# Reading an antibody interface on ferrous iron transport protein A

Our target is ferrous iron transport protein A from Sphingosinicellaceae, a small protein associated with bacterial iron uptake. The site we are looking at combines helices, a strand and neighbouring loops, with charged side chains set around a hydrophobic patch.

Here is the target: MRTLNDLRRGERAVIARIAGVGGDEITVRRLHEMGFDDGVEVEMLHRGPVGGDPLALRVGSMVVGLRKALAGMIEIEAAAAFAEAAE

And here is the starting antibody Fv: VH: DVHLQESGPGLVKPSQSLSLTCYVTGYSITSGHSWTWIRQFPGNKLEWMGYITFNGNTYYNPSLKNRISITRDTSKNQFFLKLNSVTAEDTASYYCAALMDLFTTDMDYWGQGTTLTVSS VL: QIVLTQSPAIMSASPGEKVTLTCSASSTVSNIAMYWYQQKPGSSPKLWIYSTSNLASGVPARFSGSGSGTSYSLTISSLEAEDGASYFCHQQSQSPFTFGGGTKLEIK

The two are predicted to dock like this:
Amino acid sequence: MRTLNDLRRGERAVIARIAGVGGDEITVRRLHEMGFDDGVEVEMLHRGPVGGDPLALRVGSMVVGLRKALAGMIEIEAAAAFAEAAE
Amino acid sequence: DVHLQESGPGLVKPSQSLSLTCYVTGYSITSGHSWTWIRQFPGNKLEWMGYITFNGNTYYNPSLKNRISITRDTSKNQFFLKLNSVTAEDTASYYCAALMDLFTTDMDYWGQGTTLTVSS
Amino acid sequence: QIVLTQSPAIMSASPGEKVTLTCSASSTVSNIAMYWYQQKPGSSPKLWIYSTSNLASGVPARFSGSGSGTSYSLTISSLEAEDGASYFCHQQSQSPFTFGGGTKLEIK
């Protein structure tokens, strides 16, 4: 299973599932407020210098930080690979 | 350089509302974090009361449902706690804070705390 | 609703001793969302350990954290006089976010 934590710099992907992430409804609601939702495209911009944590992600017009552990709970789909191939 | 400071009345009568202000400097409350209220009772027990996120959304401890309101004034870089219908059980030290969570790796920030006594 | 139980409420130990503080949860806590705070009298709590085992900035290497599920611990490998404080576990795995009752560590 690929997650947001598997993204390389510049790679795009589509969120597969947000429901149940973090085991807490507040975490999912905060993700939704930042623009994360099923089917939304994200781009990994860069990672922090210590342990590759946090990830800086583009979501719509926002740049959002996620800790590596949370990113590892967010499943993605191959839409980023499809988009790269079409370019 | 991030600094949080609570301000409030010190003493509130039973059944009234307590109102606290958190003054934030060195970081814009709209730039990130969850701007949190935590209280510490006599005997040292800590309670997470709720927070307002940098986007302006609020989340509350269900134990305080219908009594608590957290708001902000982004032009003054301040956020507020209002707790209605207080009793002696609400006597505590109140902290404003920005806690580390699953969204940040910044060190957490706490105010010095302010003691609030509910007494007739 | 996750109750974090820290026992005993007060613990005494001498410099140089190994000390283990425990935190027991009433239901499973995700280990990425378990935290420890240190508090000295007259001061606010300070983040000490995050995500079970990661030391916050400036925390001495003699501290470590471990655990999973419902059982978590903070260990001091060789106690120093400056370690006297109250230590609280804290979970952000399930709303409402909760703290343990704390253990006050007193240096003999």

Structures and binding effects alike are computed, so however plausible they sound, none has been measured. Numbering runs sequentially along each chain. Antibody residues carry a heavy-chain or light-chain label, and the rest belong to the target.

At the start, heavy-chain F103 lies against T27, R30, L31, M34, L66 and L70. Heavy-chain D101 forms a salt bridge with R30, and heavy-chain L102 pairs its backbone with that of R67. The light chain reaches D24, I26, A69 and M73. We make each mutant from the working design, the best one so far, and compare the two.

## The edges of the site

We begin with heavy-chain N55->L and T105->D, plus light-chain A33->S and Q94->R. The asparagine grazes E33, the threonine rests against P54 and R67, the alanine has no steady partner, and the glutamine skims D24. For this set, the model expects binding to rise sharply. The leucine now lies against E33 and M62, and the aspartate makes a backbone hydrogen bond to R67, while both light-chain residues only brush D24. Extra hydrophobic contact and a negative charge near R67 could each help, though we cannot divide the credit. We carry all four changes into the working design.

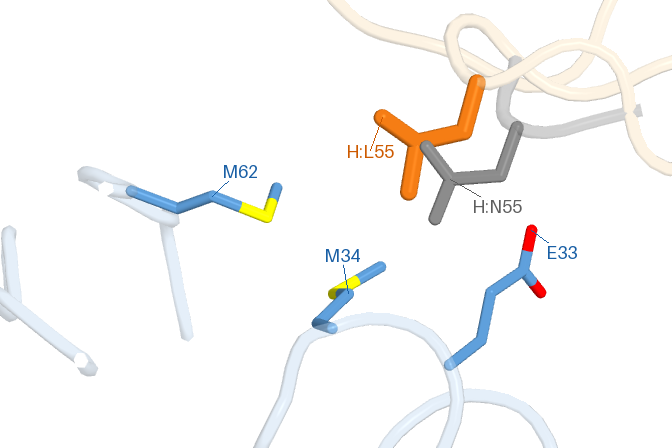
Heavy-chain N55->L beside E33, M34 and M62, with the old side chain gray, the new one orange and target residues blue. The close-ups each come from a single predicted structure, whose polar contacts are dashed; the discussion ignores those that don't recur across predictions.

Next come light-chain S93->K and S95->D, replacing a serine that skims G23 and D24 and another that touches I26. As far as predicted binding goes, the pair is detrimental. The lysine hydrogen-bonds to the G23 backbone and the aspartate forms a salt bridge with R29, but heavy-chain S34, Y51 and T53 all lose R30. The new polar contacts may not repay that loss.

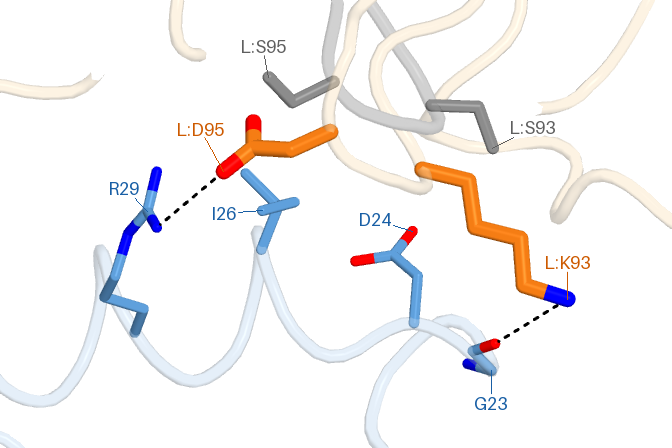
Light-chain S93->K and S95->D with G23, D24, I26 and R29.

## Around the arginines R30 and R67

Now take heavy-chain M100->D, D101->E and D106->Q, with light-chain R94->Y. The methionine leans on R67, heavy-chain D101 pairs with R30, and the other two lightly touch R67 and D24, respectively. Computed against the working design, the outcome is strongly negative for binding. The salt bridge passes to heavy-chain D100, heavy-chain E101 makes a backbone hydrogen bond to R67, and other heavy-chain contacts with R30 disappear. Apparently, supplying an acid somewhere nearby does not replace the original arrangement.

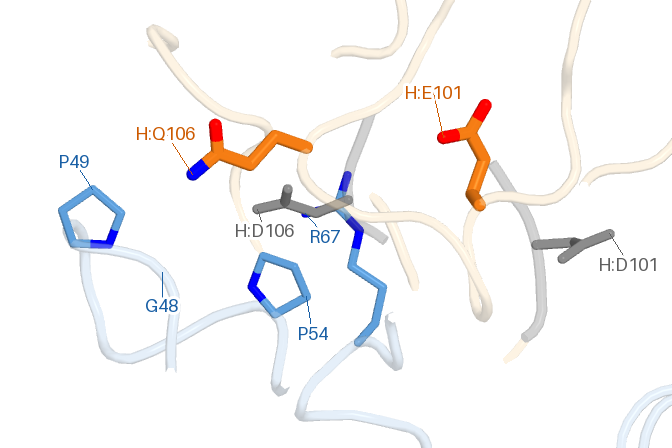
Heavy-chain D106->Q and D101->E with G48, P49, P54 and R67, the old binder overlaid on the new pose.

Consider heavy-chain F54->Y, D101->Q and D106->S, with light-chain S93->F. The old residues, in order, touch M34, pair with R30, graze R67, and skim G23 and D24. Here the model expects binding to fall steeply. The antibody sits differently, with the tyrosine at R9, the glutamine at H46 and the new phenylalanine at M62 and V64. Losing the salt bridge may help unseat the original pose.

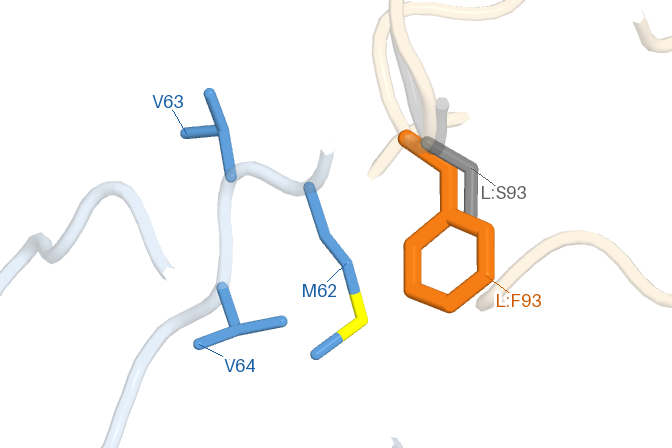
Light-chain S93->F with M62, V63 and V64, the old binder overlaid on the new pose.

## The hydrophobic patch and its rim

Heavy-chain F103->I alters the residue lying across R30, L31, M34, L66 and L70. With it comes light-chain I32->L, at a position touching A69 and M73. For predicted binding, this is highly detrimental. The isoleucine keeps most of the ring's partners but misses L70, which the light-chain leucine picks up, and heavy-chain N57 loses E33. A smaller, branched side chain probably fills this patch less well.

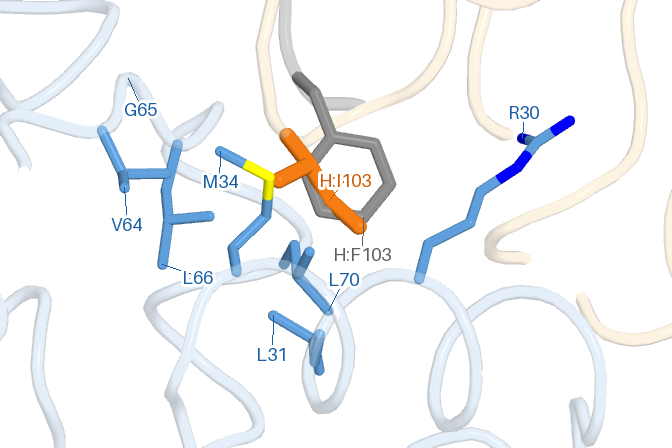
Heavy-chain F103->I among R30, L31, M34, V64, G65, L66 and L70.

What about heavy-chain F103->E with L55->H? The ring covers that same patch, and the leucine touches E33 and M62. Computed against the working design, binding comes out far weaker. In a different pose, the glutamate forms a salt bridge with R30 and the histidine retains M62. A carboxylate is costly to bury among hydrophobic side chains, which may explain the move.

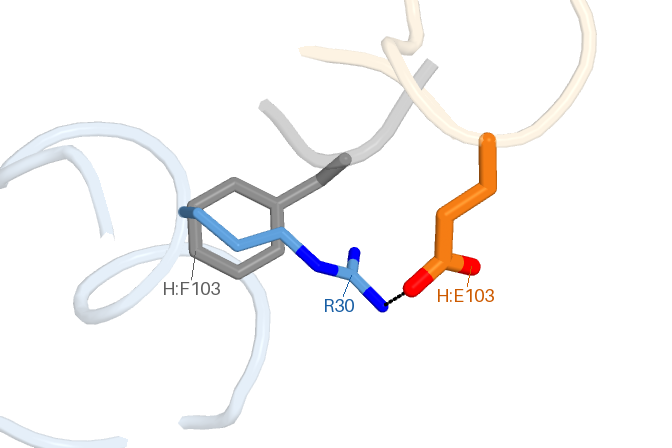
Heavy-chain F103->E and R30, the old binder overlaid on the new pose.

Our next mutant combines heavy-chain L55->E, at the E33 and M62 contact, with light-chain F97->Y, whose ring rests on I26. The model expects a large drop in binding. The glutamate lands close to E33, the tyrosine hardly reaches I26, and several heavy-chain contacts with R30 go. Repulsion between the acids is a likely contributor.

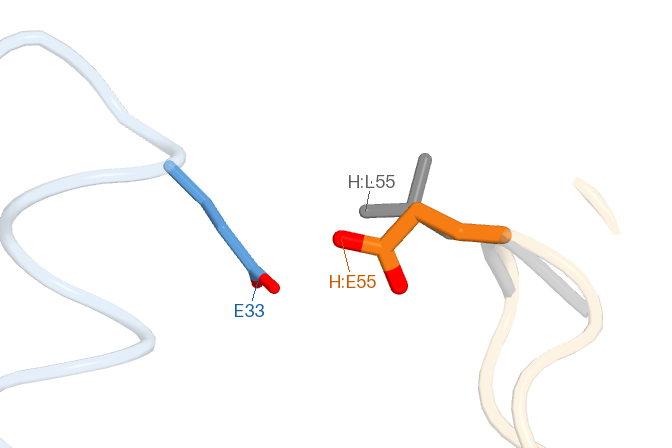
Heavy-chain L55->E and E33, the old binder overlaid on the new pose.

Now we make heavy-chain L55->K, L102->F, D105->G and D106->E. The first leucine touches E33 and M62, and the second touches L70 while pairing backbones with R67. The aspartates meet R67, by a backbone hydrogen bond and a glancing contact, respectively. As far as modelled binding goes, the set is detrimental. The phenylalanine keeps the backbone pairing, but the pose shifts and the glycine loses its hydrogen bond. The lysine finds the E33 backbone, with no salt bridge, so it may gain little for giving up M62.

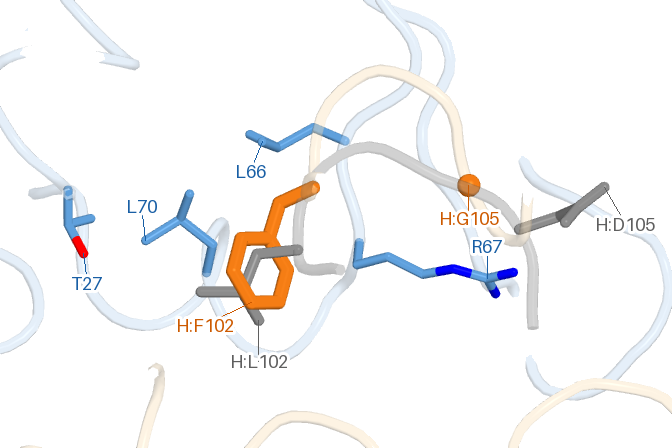
Heavy-chain L102->F and D105->G with T27, L66, R67 and L70.

## Along the helix from I26 to M34

Here we have heavy-chain Y51->R and F54->N, with light-chain S30->H and S95->Y. The tyrosine hydrogen-bonds to R30, the phenylalanine touches M34, and the serines graze G22 and contact I26, respectively. Against the working design, the computed outcome is strongly negative. The model cannot place this antibody reliably, so we have no new contacts to read. An arginine facing R30 is one chemical suspect.

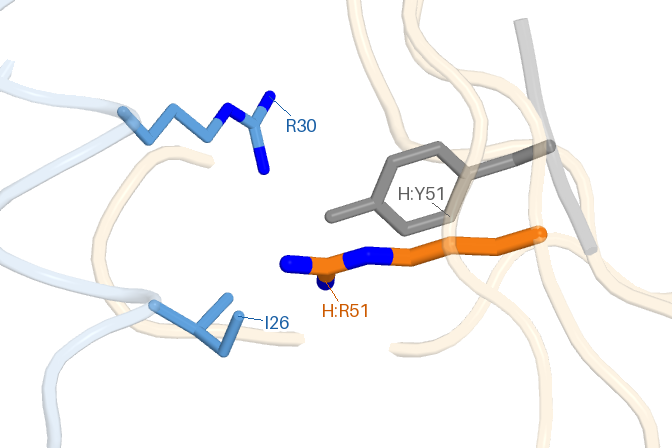
Heavy-chain Y51->R with I26 and R30.

Next are heavy-chain S34->A, L55->K and D106->E, with light-chain S30->P. The heavy-chain serine hydrogen-bonds to R30, the leucine touches E33 and M62, the aspartate grazes R67, and the light-chain serine skims G22. The model expects binding to fall a long way. Alanine has no hydroxyl for R30, heavy-chain Y51 also lets go of that arginine, and the lysine again trades M62 for the E33 backbone. The proline's new contacts with G22 and G23 seem insufficient compensation.

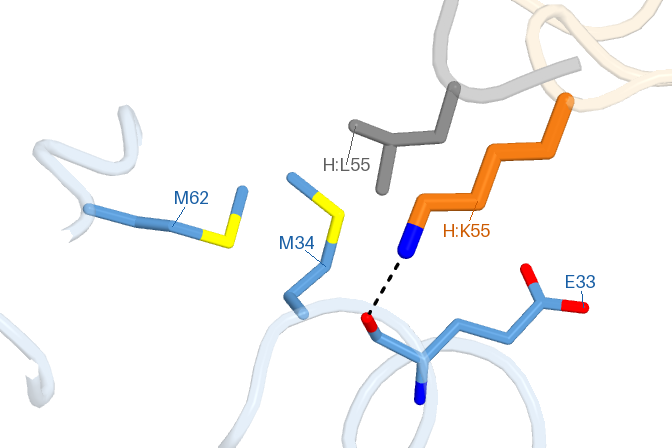
Heavy-chain L55->K with E33, M34 and M62.

## The backbone pairing at R67

Heavy-chain L102->G changes the residue that pairs with R67 and touches L70. Its companion, light-chain S93->N, replaces a glancing contact with G23 and D24. For predicted binding, the pair is severely detrimental, and no trustworthy pose emerges. Glycine could still make backbone hydrogen bonds, but it removes the hydrophobic contact and may loosen the loop.

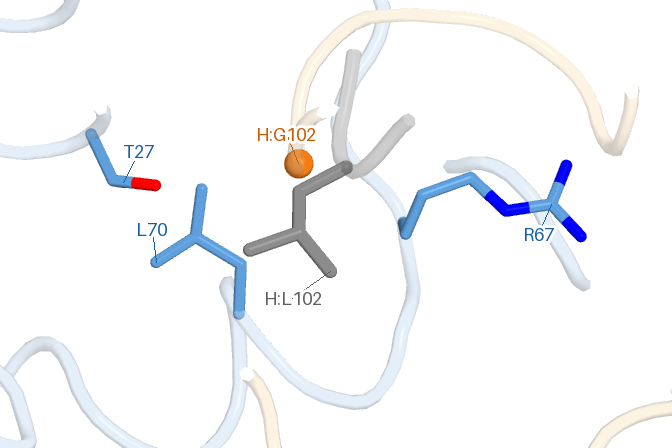
Heavy-chain L102->G with T27, R67 and L70.

Now combine heavy-chain D101->Q and L102->F with light-chain Y50->F and R94->Y. The old residues supply, in order, the R30 salt bridge, the R67 pairing and L70 contact, a hydrogen bond to R67, and a light touch on D24. Computed against the working design, binding is far poorer. The placement is uncertain, but removing both a charge and a hydroxyl plausibly weakens the hold on the two arginines.

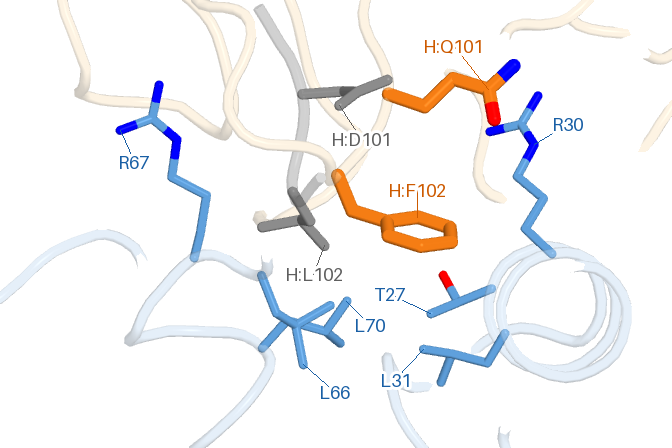
Heavy-chain L102->F and D101->Q with T27, R30, L31, L66, R67 and L70.

## From E33 across to D24 and I26

Take heavy-chain S34->N, L55->I and D105->S, with light-chain F97->W. These positions hydrogen-bond to R30, touch E33 and M62, make a backbone hydrogen bond to R67, and rest on I26, respectively. For this mutant, the model expects binding to fall. The asparagine keeps its bond to R30, but the isoleucine misses M62, the serine has no steady partner, and the tryptophan only grazes I26. Several small losses of fit may be adding up.

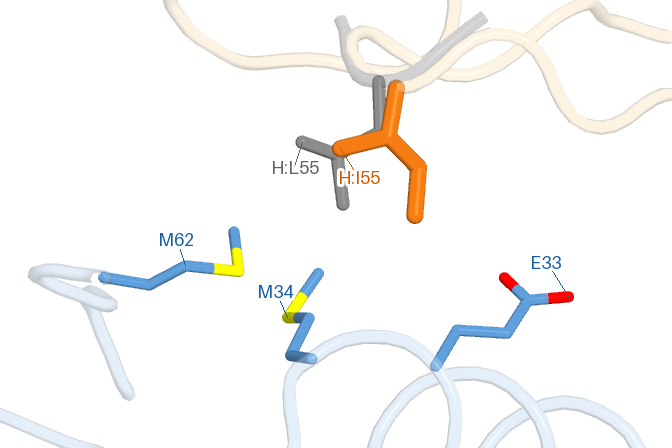
Heavy-chain L55->I with E33, M34 and M62.

Heavy-chain T104->M replaces a residue with a backbone hydrogen bond to R67, while light-chain S30->T replaces one that skims G22. As far as predicted binding goes, this is detrimental. The methionine pairs backbones with G65 instead, and the threonine touches G22 and hydrogen-bonds to D24. Heavy-chain S34, Y51 and T53 lose R30, so the rearrangement may cost more than it adds.

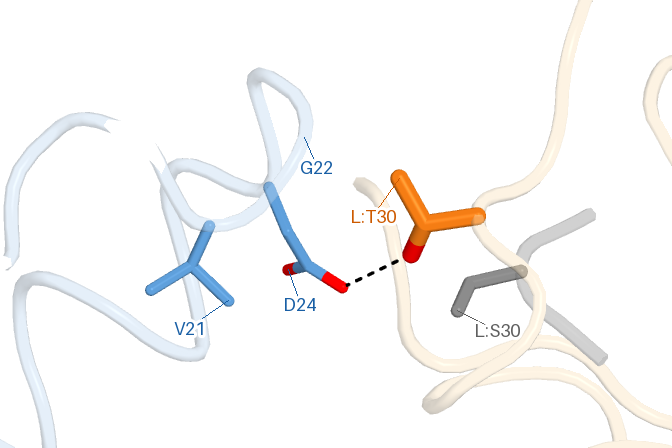
Light-chain S30->T with V21, G22 and D24.

Consider heavy-chain Y59->N and L102->F, with light-chain S30->R and F97->Y. The tyrosine spans I26, R29 and R30 and hydrogen-bonds to E33. The leucine meets R67 and L70, the serine grazes G22, and the phenylalanine rests on I26. Relative to the working design, the computed outcome is strongly negative, with no dependable pose. Asparagine is probably too short to cover the helix as tyrosine does, though the other changes may contribute.

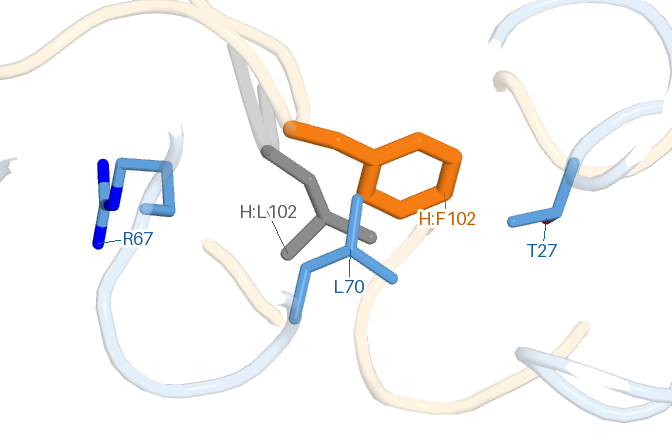
Heavy-chain L102->F with T27, R67 and L70.

Now we try heavy-chain L102->A with light-chain S33->H, R94->L and F97->N. The leucine meets R67 and L70, the serine and arginine brush D24, and the ring touches I26. The model expects binding to drop sharply. The alanine keeps both partners and the histidine hydrogen-bonds to T27, but the new leucine and asparagine find no steady contact. Uncovering I26 and removing a positive charge near D24 could both matter.

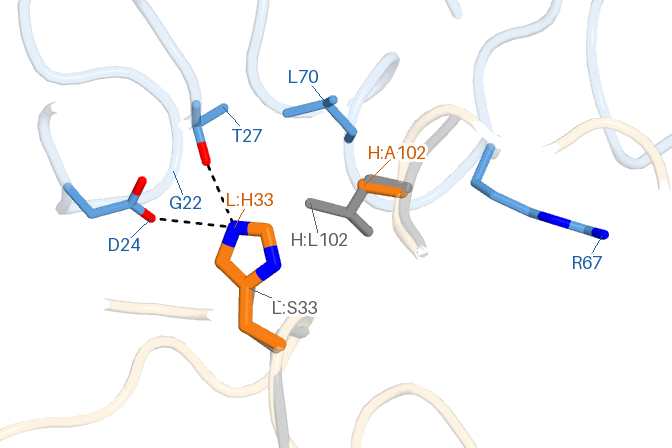
Heavy-chain L102->A and light-chain S33->H with G22, D24, T27, R67 and L70.

Then we have light-chain M34->L and F97->I. The methionine has no steady target contact, and the phenylalanine rests on I26. For predicted binding, the pair is beneficial. The isoleucine keeps I26, while the leucine stays off the target. Light-chain S30 gains a hydrogen bond to D24 and heavy-chain Y51 gains one to R29, although heavy-chain S34 and T53 lose R30. A compact hydrophobic side chain may let the light chain settle more closely, but the leucine could also act indirectly. We keep both changes.

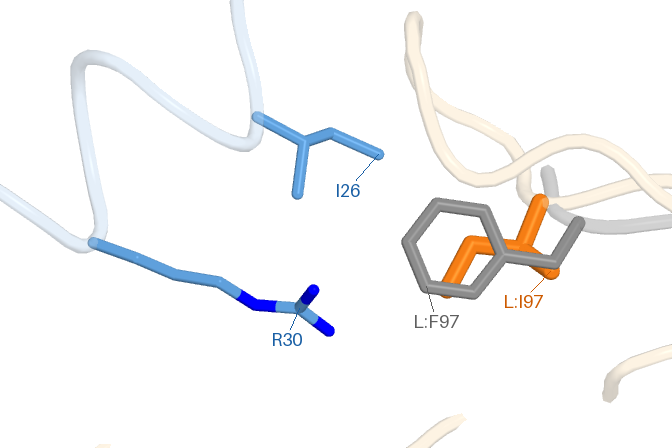
Light-chain F97->I with I26 and R30.

## The whole interface

That mutant is the best overall, with a confidently modelled interface and far better predicted binding than the start. It carries heavy-chain N55->L and T105->D, and light-chain A33->S, M34->L, Q94->R and F97->I.

Here is its sequence: VH: DVHLQESGPGLVKPSQSLSLTCYVTGYSITSGHSWTWIRQFPGNKLEWMGYITFLGNTYYNPSLKNRISITRDTSKNQFFLKLNSVTAEDTASYYCAALMDLFTDDMDYWGQGTTLTVSS VL: QIVLTQSPAIMSASPGEKVTLTCSASSTVSNISLYWYQQKPGSSPKLWIYSTSNLASGVPARFSGSGSGTSYSLTISSLEAEDGASYFCHQQSRSPITFGGGTKLEIK

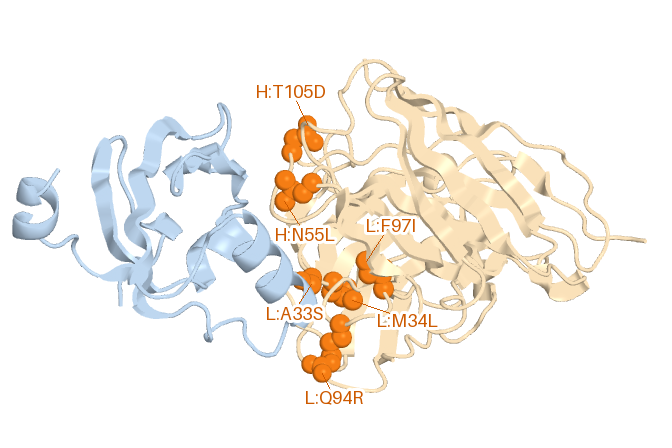
The final complex, with the target pale blue, the binder pale orange and side chains that differ from the start as orange spheres.

So what does this target want? Every mutant carries several changes, so these preferences are inferences. The predictions favor an aromatic ring at heavy-chain F103 over L31, M34, L66 and L70, with heavy-chain L102 beside it pairing backbones with R67. Heavy-chain M100 and T104 and light-chain Y50 also hold R67. Along the helix, the predictions favor tyrosines at heavy-chain 51 and 59 for hydrogen bonds to R29, R30 and E33, and heavy-chain F54 against M34. They also favor keeping heavy-chain L55 and D101, although neither is among the final model's main contacts.

On the light-chain side, they favor isoleucines at 97 and 32, against I26 and against A69, L70 and M73, respectively. Small hydroxyl side chains at light-chain 30 and 33 suit D24, while light-chain 93 to 95 hydrogen-bond along the target's backbone from G23 to I26.

The predictions argue against charge in the hydrophobic patch, an acid beside E33, glycine at heavy-chain 102, and larger or polar replacements at light-chain 97. They also caution against adding a salt bridge at the expense of the packing and hydrogen bonds already in place.